Shaping a nanobody for a stress-response A/B barrel protein

How can a binder grip a patch of helix and strand where small nonpolar side chains lie among charged and polar ones? It has to shield the nonpolar surface from water without burying charges that lack a partner. Here a nanobody (VHH) faces that problem on a stress-response A/B barrel domain-containing protein from Acidobacteriota. All structures and outcomes below are computed predictions, untested by experiment.

Target sequence: MLLHLVCFKYKPETDAAARTQHRERLAALKTLDGVIDLKVGEDVVRSPRSYDTGLMITFPDRAALDAYAKNPQHVPVAQFGVSLSEHIVSVDFQI

Starting nanobody: EVQLVESGGGLVQPGGSLRLSCAASGFTFSYYAMGWFRQAPGQEREFVAAILAPGGSTDYSDSAEGRFTISRDNAKNTVYLQMNSLKPEDTGVYFCARLLLFGNPRDADVWGQGTQVTVSS

The predicted pose of the binder on its target:
């Protein structure tokens, strides 16, 4: 299995409503083909190294991750995340 | 219609500099990573540099690192490549590209027509 981890650091001007909407849209991706498990949450530590939103998705393999990346239902959500964020980072690894 | 239009190529002596520009239209520029690629005659197109959205982090090929600088101006929908300390090996057609979101970060889905860079004495 492949684990896809993403962390979002929002722009200062991204308000609480937009952050909540983003996490809700990310959560809705749980039903897409190839998604085994999906968790999304708001950071609760608020340290100097913390980002704001975390996303974890489990896929069966690399092909499922690649298909998800191009999925028409995912692409608009990813673009929404880009519009709200000053930084986005990710790690993809086998488990 | 998504378009990328390169400019700024030309003939330059070894050690010289050029600044390439790529004007983008037909899409929300600030949402996409952008890149520069080049192709010498008889060779495959090769990666030169990329700049991410958001955050503007950059990635360079080994041959470009330390000599070339990619930058973007989201207000002008433009990506640039500043090329310094040019060598004859840098000769080729330089292409601007719109990069895919993730997976393979050097994959492009839209290409410009290219601008010729010639480095010779």
């Amino acid at each position: 299995m492949l684990l896809h981890l993403v962390c979002f650091k929002y722009k200062p001007e991204t308000d609480a409503a937009a952050r909540t909407q983003h996490r809700e849209r990310l959560a809705a991706l749980k039903t897409l083909d190839g998604v085994i498990d999906l968790k999304v949450g708001e950071d609760v530590v608020r340290s100097p190294r913390s980002y704001d939103t975390g996303l974890m998705i489990t896929f069966p393999d690399r092909a499922a991750l690649d298909a998800y990346a191009k999925n028409p239902q995912h692409v608009p959500v990813a673009q929404f995340g880009v519009s709200l964020s000053e930084h986005i980072v990710s790690v993809d690894f086998q488990i | 219609e998504v378009q990328l239009v390169e400019s700024g190529g030309g003939l330059v002596q070894p050690g010289g500099s050029l600044r390439l520009s790529c004007a983008a239209s037909g899409f929300t520029f600030s949402y996409y990573a952008m890149g520069w690629f080049r192709q010498a005659p008889g060779q495959e197109r090769e990666f030169v540099a990329a700049i991410l959205a958001p955050g503007g982090s950059t990635d360079y090929s080994d041959s470009a690192e330390g000599r070339f600088t990619i930058s973007r101006d989201n207000a002008k929908n433009t990506v640039y490549l500043q090329m310094n300390s040019l060598k004859p090996e840098d000769t080729g057609v330089y292409f601007c590209a719109r990069l895919l979101l993730f997976g393979n970060p050097r994959d492009a889905d839209v290409w410009g027509q290219g601008t010729q860079v010639t480095v010779s004495s």

Numbering is sequential along each chain and follows no antibody scheme. Substitutions are always in the nanobody, whose binding loops are CDR1, CDR2 and CDR3. Each mutant is made from, and compared with, the best design so far, called the parent sequence.

What does Y31L do in CDR1?

Result: A predicted gain. The starting nanobody cannot be placed reliably on the target, whereas the mutant settles with L31 against the target's helical V82 and S83. Leucine may fit this surface more easily than the larger, more polar tyrosine. The mutant becomes the parent sequence.

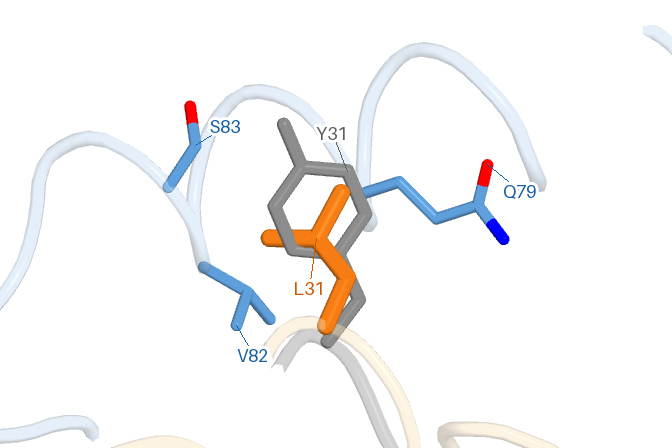
Y31L, with the old side chain in gray, the new one in orange and target residues Q79, V82 and S83 in blue. Dashes in these pictures mark polar contacts in a single prediction; some don't hold up in repeat predictions, and the text doesn't count them.

What happens with four aromatic substitutions, A53F and P54F in CDR2 and L101Y and D107W in CDR3?

Result: The predicted effect is strongly negative, and no dependable binding arrangement remains. In the parent sequence, A53 grazes target V82, and P54 nestles against target V82, S85, E86, H87 and I88. L101 covers target A78 and V82, while D107 forms a salt bridge with target K70. Crowding or the missing negative charge could be responsible.

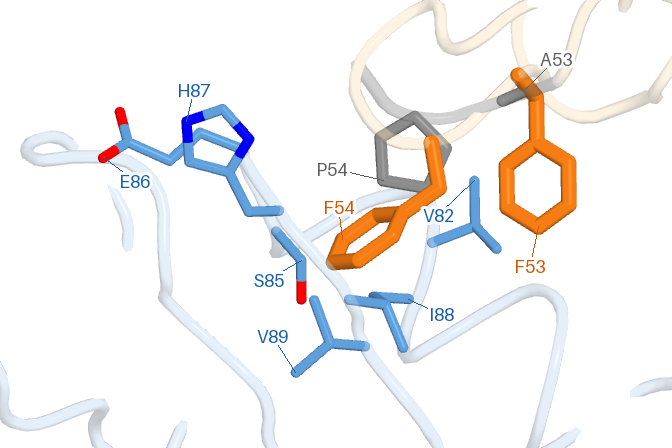
P54F and A53F, superimposed on the parent's pose beside target V82 and S85 to V89.

How do A53F and P54N fare with F102I in CDR3?

Result: They bring a predicted loss and leave the nanobody's position uncertain. Besides altering the same CDR2 pair, the mutant removes the F102 ring that rests on target H74 and A78. Branched isoleucine may be a poor stand-in for a flat ring, but its effect is not isolated.

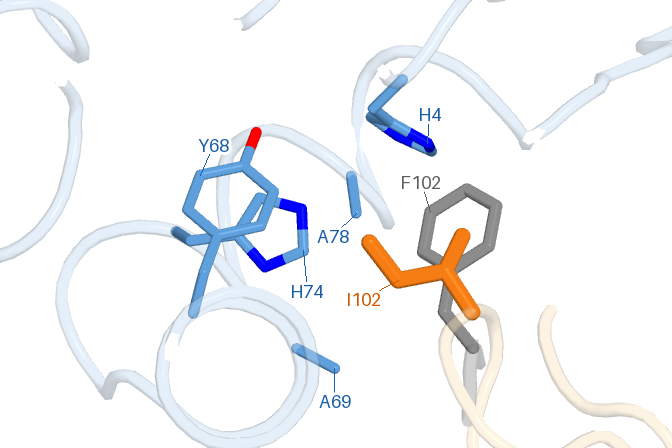
F102I among target H4, Y68, A69, H74 and A78.

What about L31V, L101M and F102Q together?

Result: The predicted effect is negative, with no clear placement on the target. Valine shortens the side chain that meets target V82 and S83, methionine is more flexible than the leucine on target A78 and V82, and polar glutamine replaces the ring on target H74 and A78. Any of these could loosen the nonpolar packing.

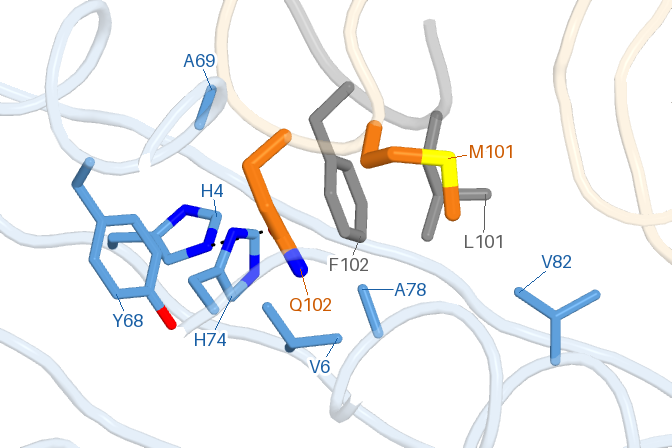
F102Q and L101M near target H4, V6, H74, A78 and V82.

What does L101P do alone?

Result: The prediction is essentially unchanged, so the parent sequence stays. Leucine reaches target A78 and V82, while proline keeps only the A78 contact. Proline's ring restricts the backbone, and a stiffer loop may make up for the shorter reach.

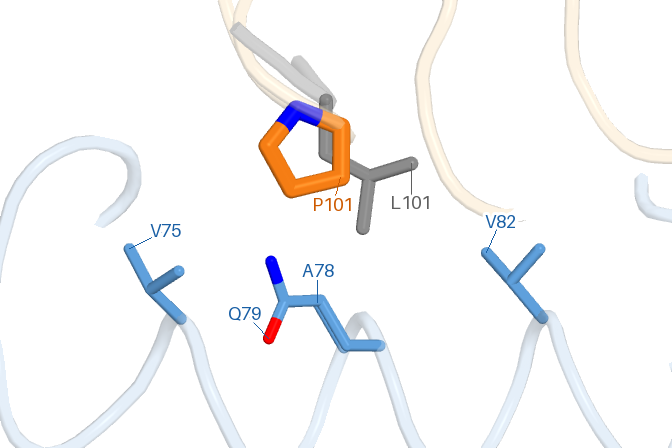
L101P facing target V75, A78, Q79 and V82.

How does S30G in CDR1 combine with L100T and L101V in CDR3?

Result: The predicted effect is about neutral, and nothing is carried forward. Position 30 still skims target V82, but T100 gives up leucine's contact with target K70, and V101 only brushes target A78 and Q79. Two new contacts may compensate: a backbone-to-backbone hydrogen bond between nanobody G55 and target E86, and nanobody F102 against target Y68.

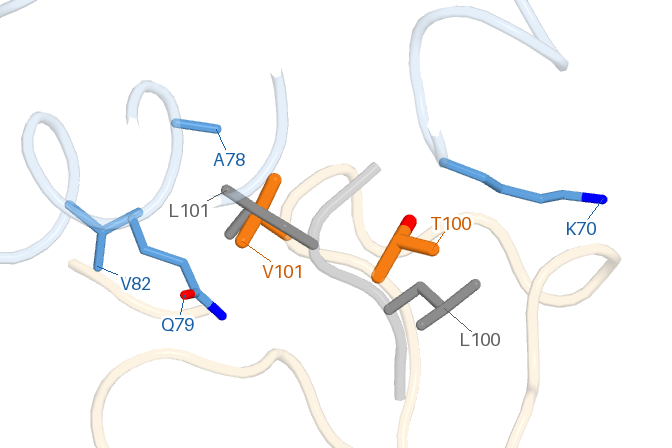
L101V and L100T with target K70, A78, Q79 and V82.

What follows from L101G?

Result: A large predicted loss. The side chain lying on target A78 and V82 disappears, and the complex no longer takes a reliable form. Since proline is tolerated here, and valine too in combination, leucine itself seems dispensable. Glycine probably offers too little surface or frees the loop too much.

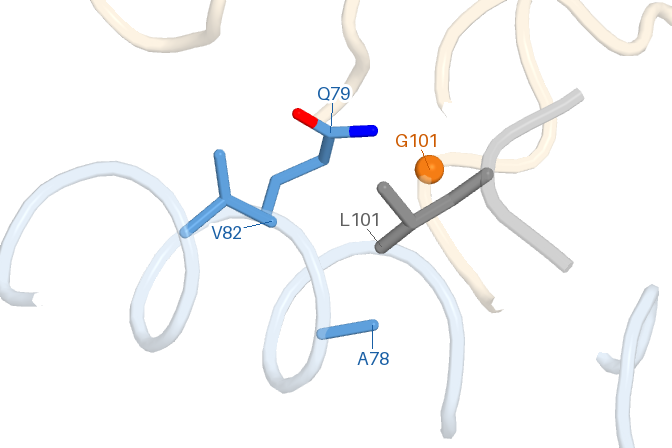
L101G opposite target A78, Q79 and V82.

Where do L31Y, A53T and P54K lead?

Result: To a large predicted loss, without a well-defined complex. The leucine on target V82 and S83 reverts to tyrosine, undoing the earlier gain. Threonine adds a branch beside target V82, and a long, charged lysine replaces the compact proline where the target's helix gives way to loop and strand. Each could contribute.

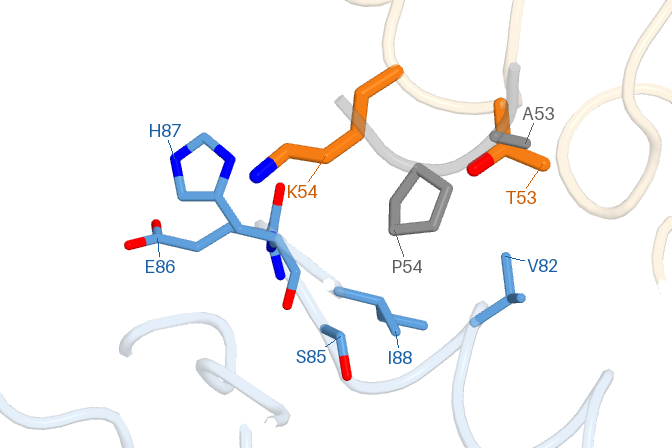
P54K and A53T, overlaid on the parent's pose with target V82 and S85 to I88.

What comes of L52E and A53S in CDR2 with L100F and L101P?

Result: The predicted effect is positive, and all four substitutions enter the parent sequence. Position 52 has no lasting target contact before or after, and S53 grazes target V82 as alanine does. F100 takes over the contact with target K70. P101 rests on target A78 but lets go of V82, which nanobody F102 now reaches. L101P alone is neutral, so the gain presumably involves the other substitutions, though the contacts do not show which.

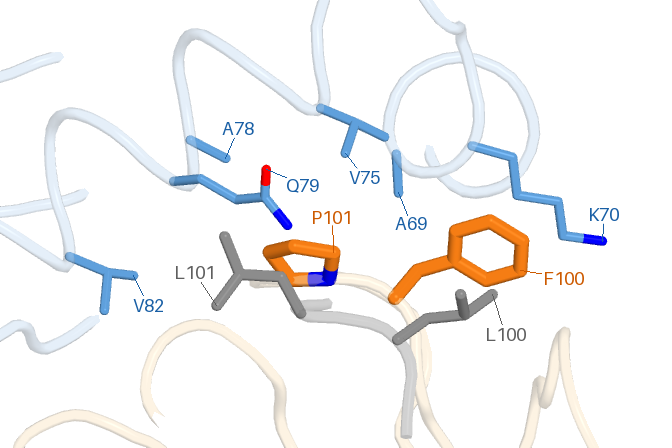
L101P and L100F alongside target K70, V75, A78 and V82.

How does this parent sequence respond to S53W, G55R and F100D?

Result: With a large predicted loss, and its placement becomes unreliable. Two small CDR2 residues that lightly touch target V82 and E86 become bulky ones. Aspartate could in principle pair with target K70, but it removes the ring lying against that lysine. Crowding and lost nonpolar contact are both plausible causes.

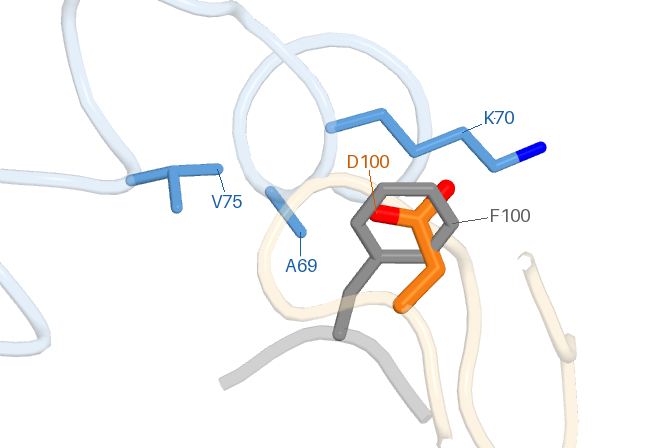
F100D, superimposed on the parent's pose near target A69, K70 and V75.

What is the effect of P54W by itself?

Result: It is predicted to be negative. Proline touches target V82, S85, E86, H87 and I88, whereas tryptophan retains only I88. The larger side chain thus meets less of the site, which suggests that proline's compact shape, or the bend it gives CDR2, matters more than hydrophobic bulk.

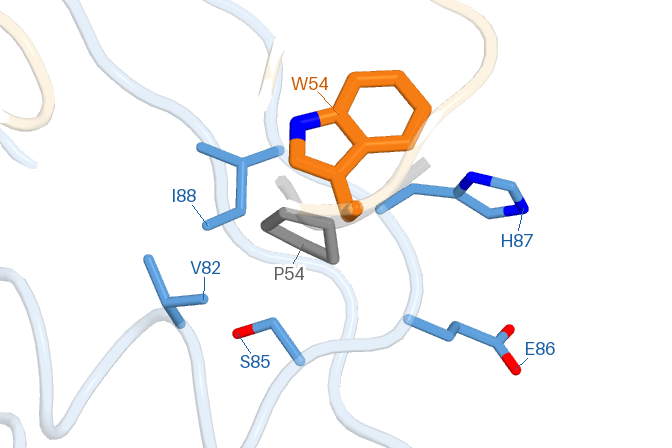
P54W beside target V82, S85, E86, H87 and I88.

What if L31P and P54Q are joined by N104E in CDR3?

Result: The predicted loss is large, and no trustworthy arrangement emerges. The mutant replaces both P54 and the leucine that now lies on target Q79, V82 and S83. N104 only skims target R62 and D66, so a glutamate there might meet attraction or repulsion. The two lost packing residues are the likelier explanation.

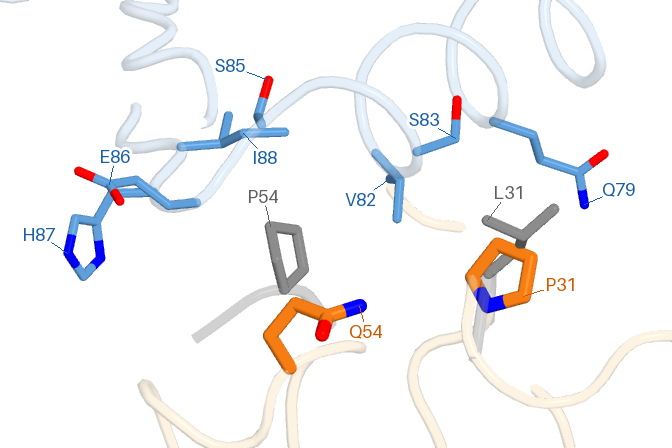
P54Q and L31P, overlaid on the parent's pose with target Q79, V82, S83 and S85 to I88.

How do S30F, F100R and N104H turn out?

Result: Their predicted effect is strongly negative, leaving the binding mode unresolved. S30 makes only glancing contact with target V82, as N104 does with target R62 and D66. Arginine brings a positive charge to the position that leans on target K70, so repulsion is a reasonable but unproven cause.

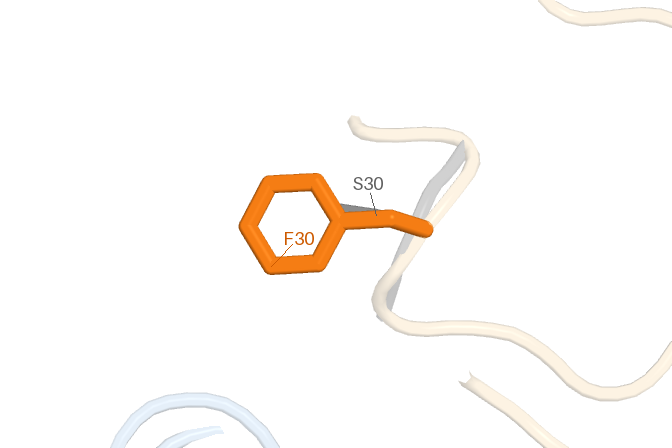
S30F on the parent's pose, with no target residue near enough to be drawn.

What do A33G in CDR1 and F100L and A108P in CDR3 produce?

Result: A large predicted gain, making this mutant the parent sequence. L100 keeps the contact with target K70 and adds V75. Nanobody P101 now reaches target V82, while F102 trades that valine for V6 on a target strand. Nanobody D107 also no longer sits near the like charge of target D66. Positions 33 and 108 make no steady contact before or after, but may reshape the loops. The credit belongs to the three substitutions as a group.

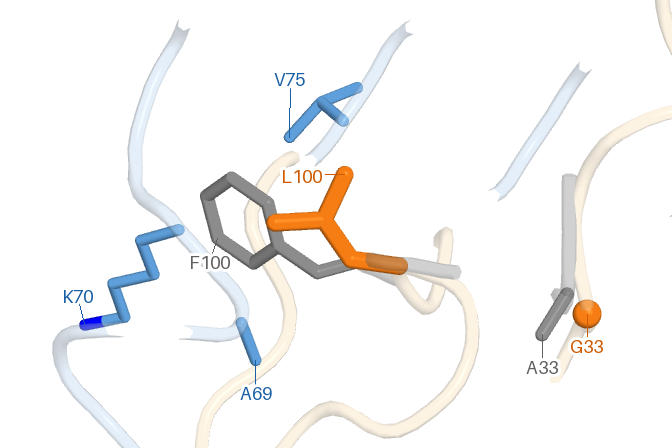
F100L and A33G with target A69, K70 and V75.

What happens with S53P, G55V, L100R and G103A?

Result: A large loss is predicted. P53 and V55 press more closely on target V82 and H87, respectively, and position 103 in CDR3 still brushes target A69. However, R100 loses target V75 and lies against the positively charged K70. Nanobody P54 and P101 both leave target V82, and F102 shifts from target V6 back to V82. The new local contacts appear to come at the expense of the wider fit.

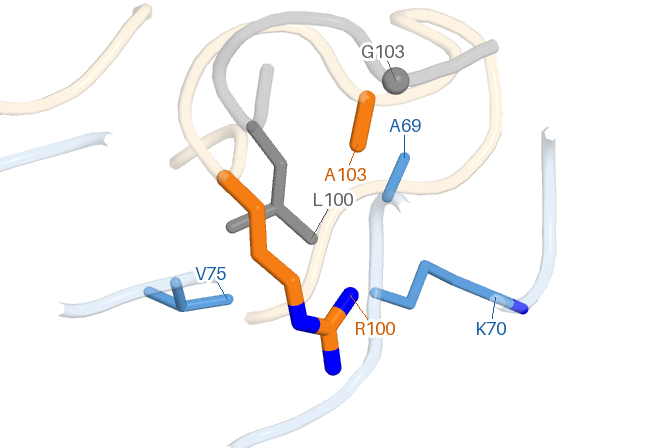
L100R and G103A near target A69, K70 and V75.

What does the isomer swap L100I do?

Result: The predicted effect is negative. I100 touches target A69 and K70 instead of K70 and V75. Nanobody F102 picks up target H74, but P101 comes away from target A78 and V82. Isoleucine branches closer to the backbone than leucine, which may be enough to shift its neighbor off the helix.

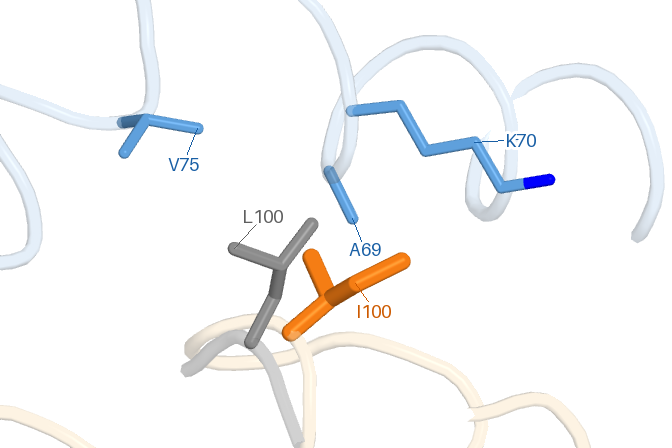
L100I beside target A69, K70 and V75.

How does S53Y fare on its own?

Result: It gives a large predicted loss. Tyrosine sits against target V82, which serine only grazes, but the adjacent nanobody P54 loses target V82, S85 and H87. The big ring seems to pry the proline from its seat, consistent with the losses in the earlier mutants carrying an aromatic residue at position 53.

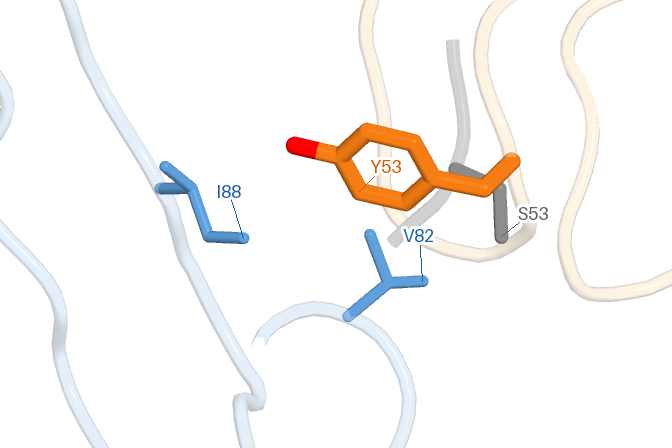
S53Y with target V82 and I88.

What difference does G55T make?

Result: Next to none is predicted, and the parent sequence is retained. Glycine lightly touches target E86, whereas threonine lies on target H87 and hydrogen bonds to the backbone of target I88. Nanobody P54 loses its own contact with H87, so the changes may cancel.

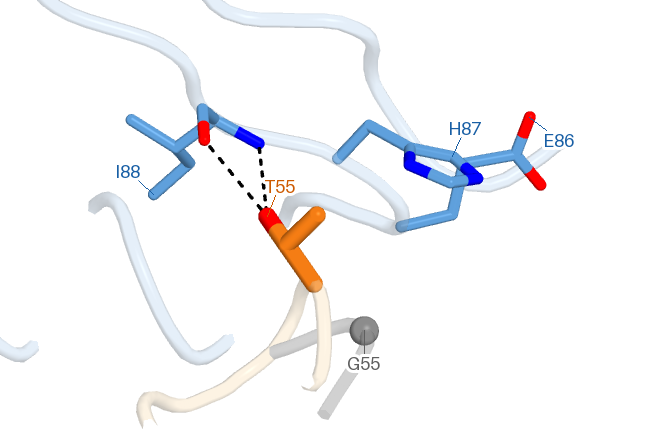
G55T next to target E86, H87 and I88.

The best design overall is the mutant that introduces A33G, F100L and A108P, a large predicted gain over the start with a confidently modelled interface. It carries Y31L, A33G, L52E, A53S, L101P and A108P, with position 100 back at its original leucine.

Final sequence: EVQLVESGGGLVQPGGSLRLSCAASGFTFSLYGMGWFRQAPGQEREFVAAIESPGGSTDYSDSAEGRFTISRDNAKNTVYLQMNSLKPEDTGVYFCARLLPFGNPRDPDVWGQGTQVTVSS

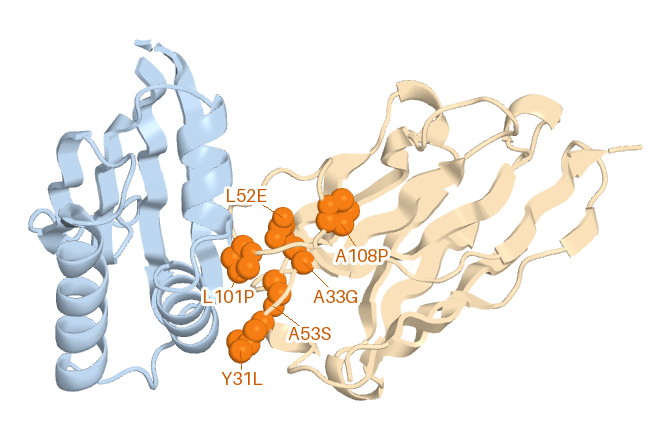
The final complex, with the target in pale blue, the nanobody in pale orange and the side chains that differ from the start as orange spheres.

What does this target want from a binder? The predictions favor closely fitted nonpolar side chains along its helical surface: L31 on target Q79, V82 and S83, L100 on target K70 and V75, and P101 on target A78 and V82. Compact P54 covers target V82 and S85 to I88, while aromatic F102 spans target V6, A78 and I88. Two polar links complete the modelled interface, a hydrogen bond from Y32 to target Q79 and a salt bridge from D107 to target K70, although no mutant isolates the contribution of Y32, F102 or D107.

The predictions also favor a small residue at nanobody position 53, and G33 and P108 in combination with L100. They disfavor tyrosine at 31, large rings at 53 or 54, isoleucine at 100 and glycine at 101. Charged residues at 100 appear only in mutants with large predicted losses, though always alongside other substitutions. Above all, they argue against adding a contact that pulls P54 or P101 away from the target.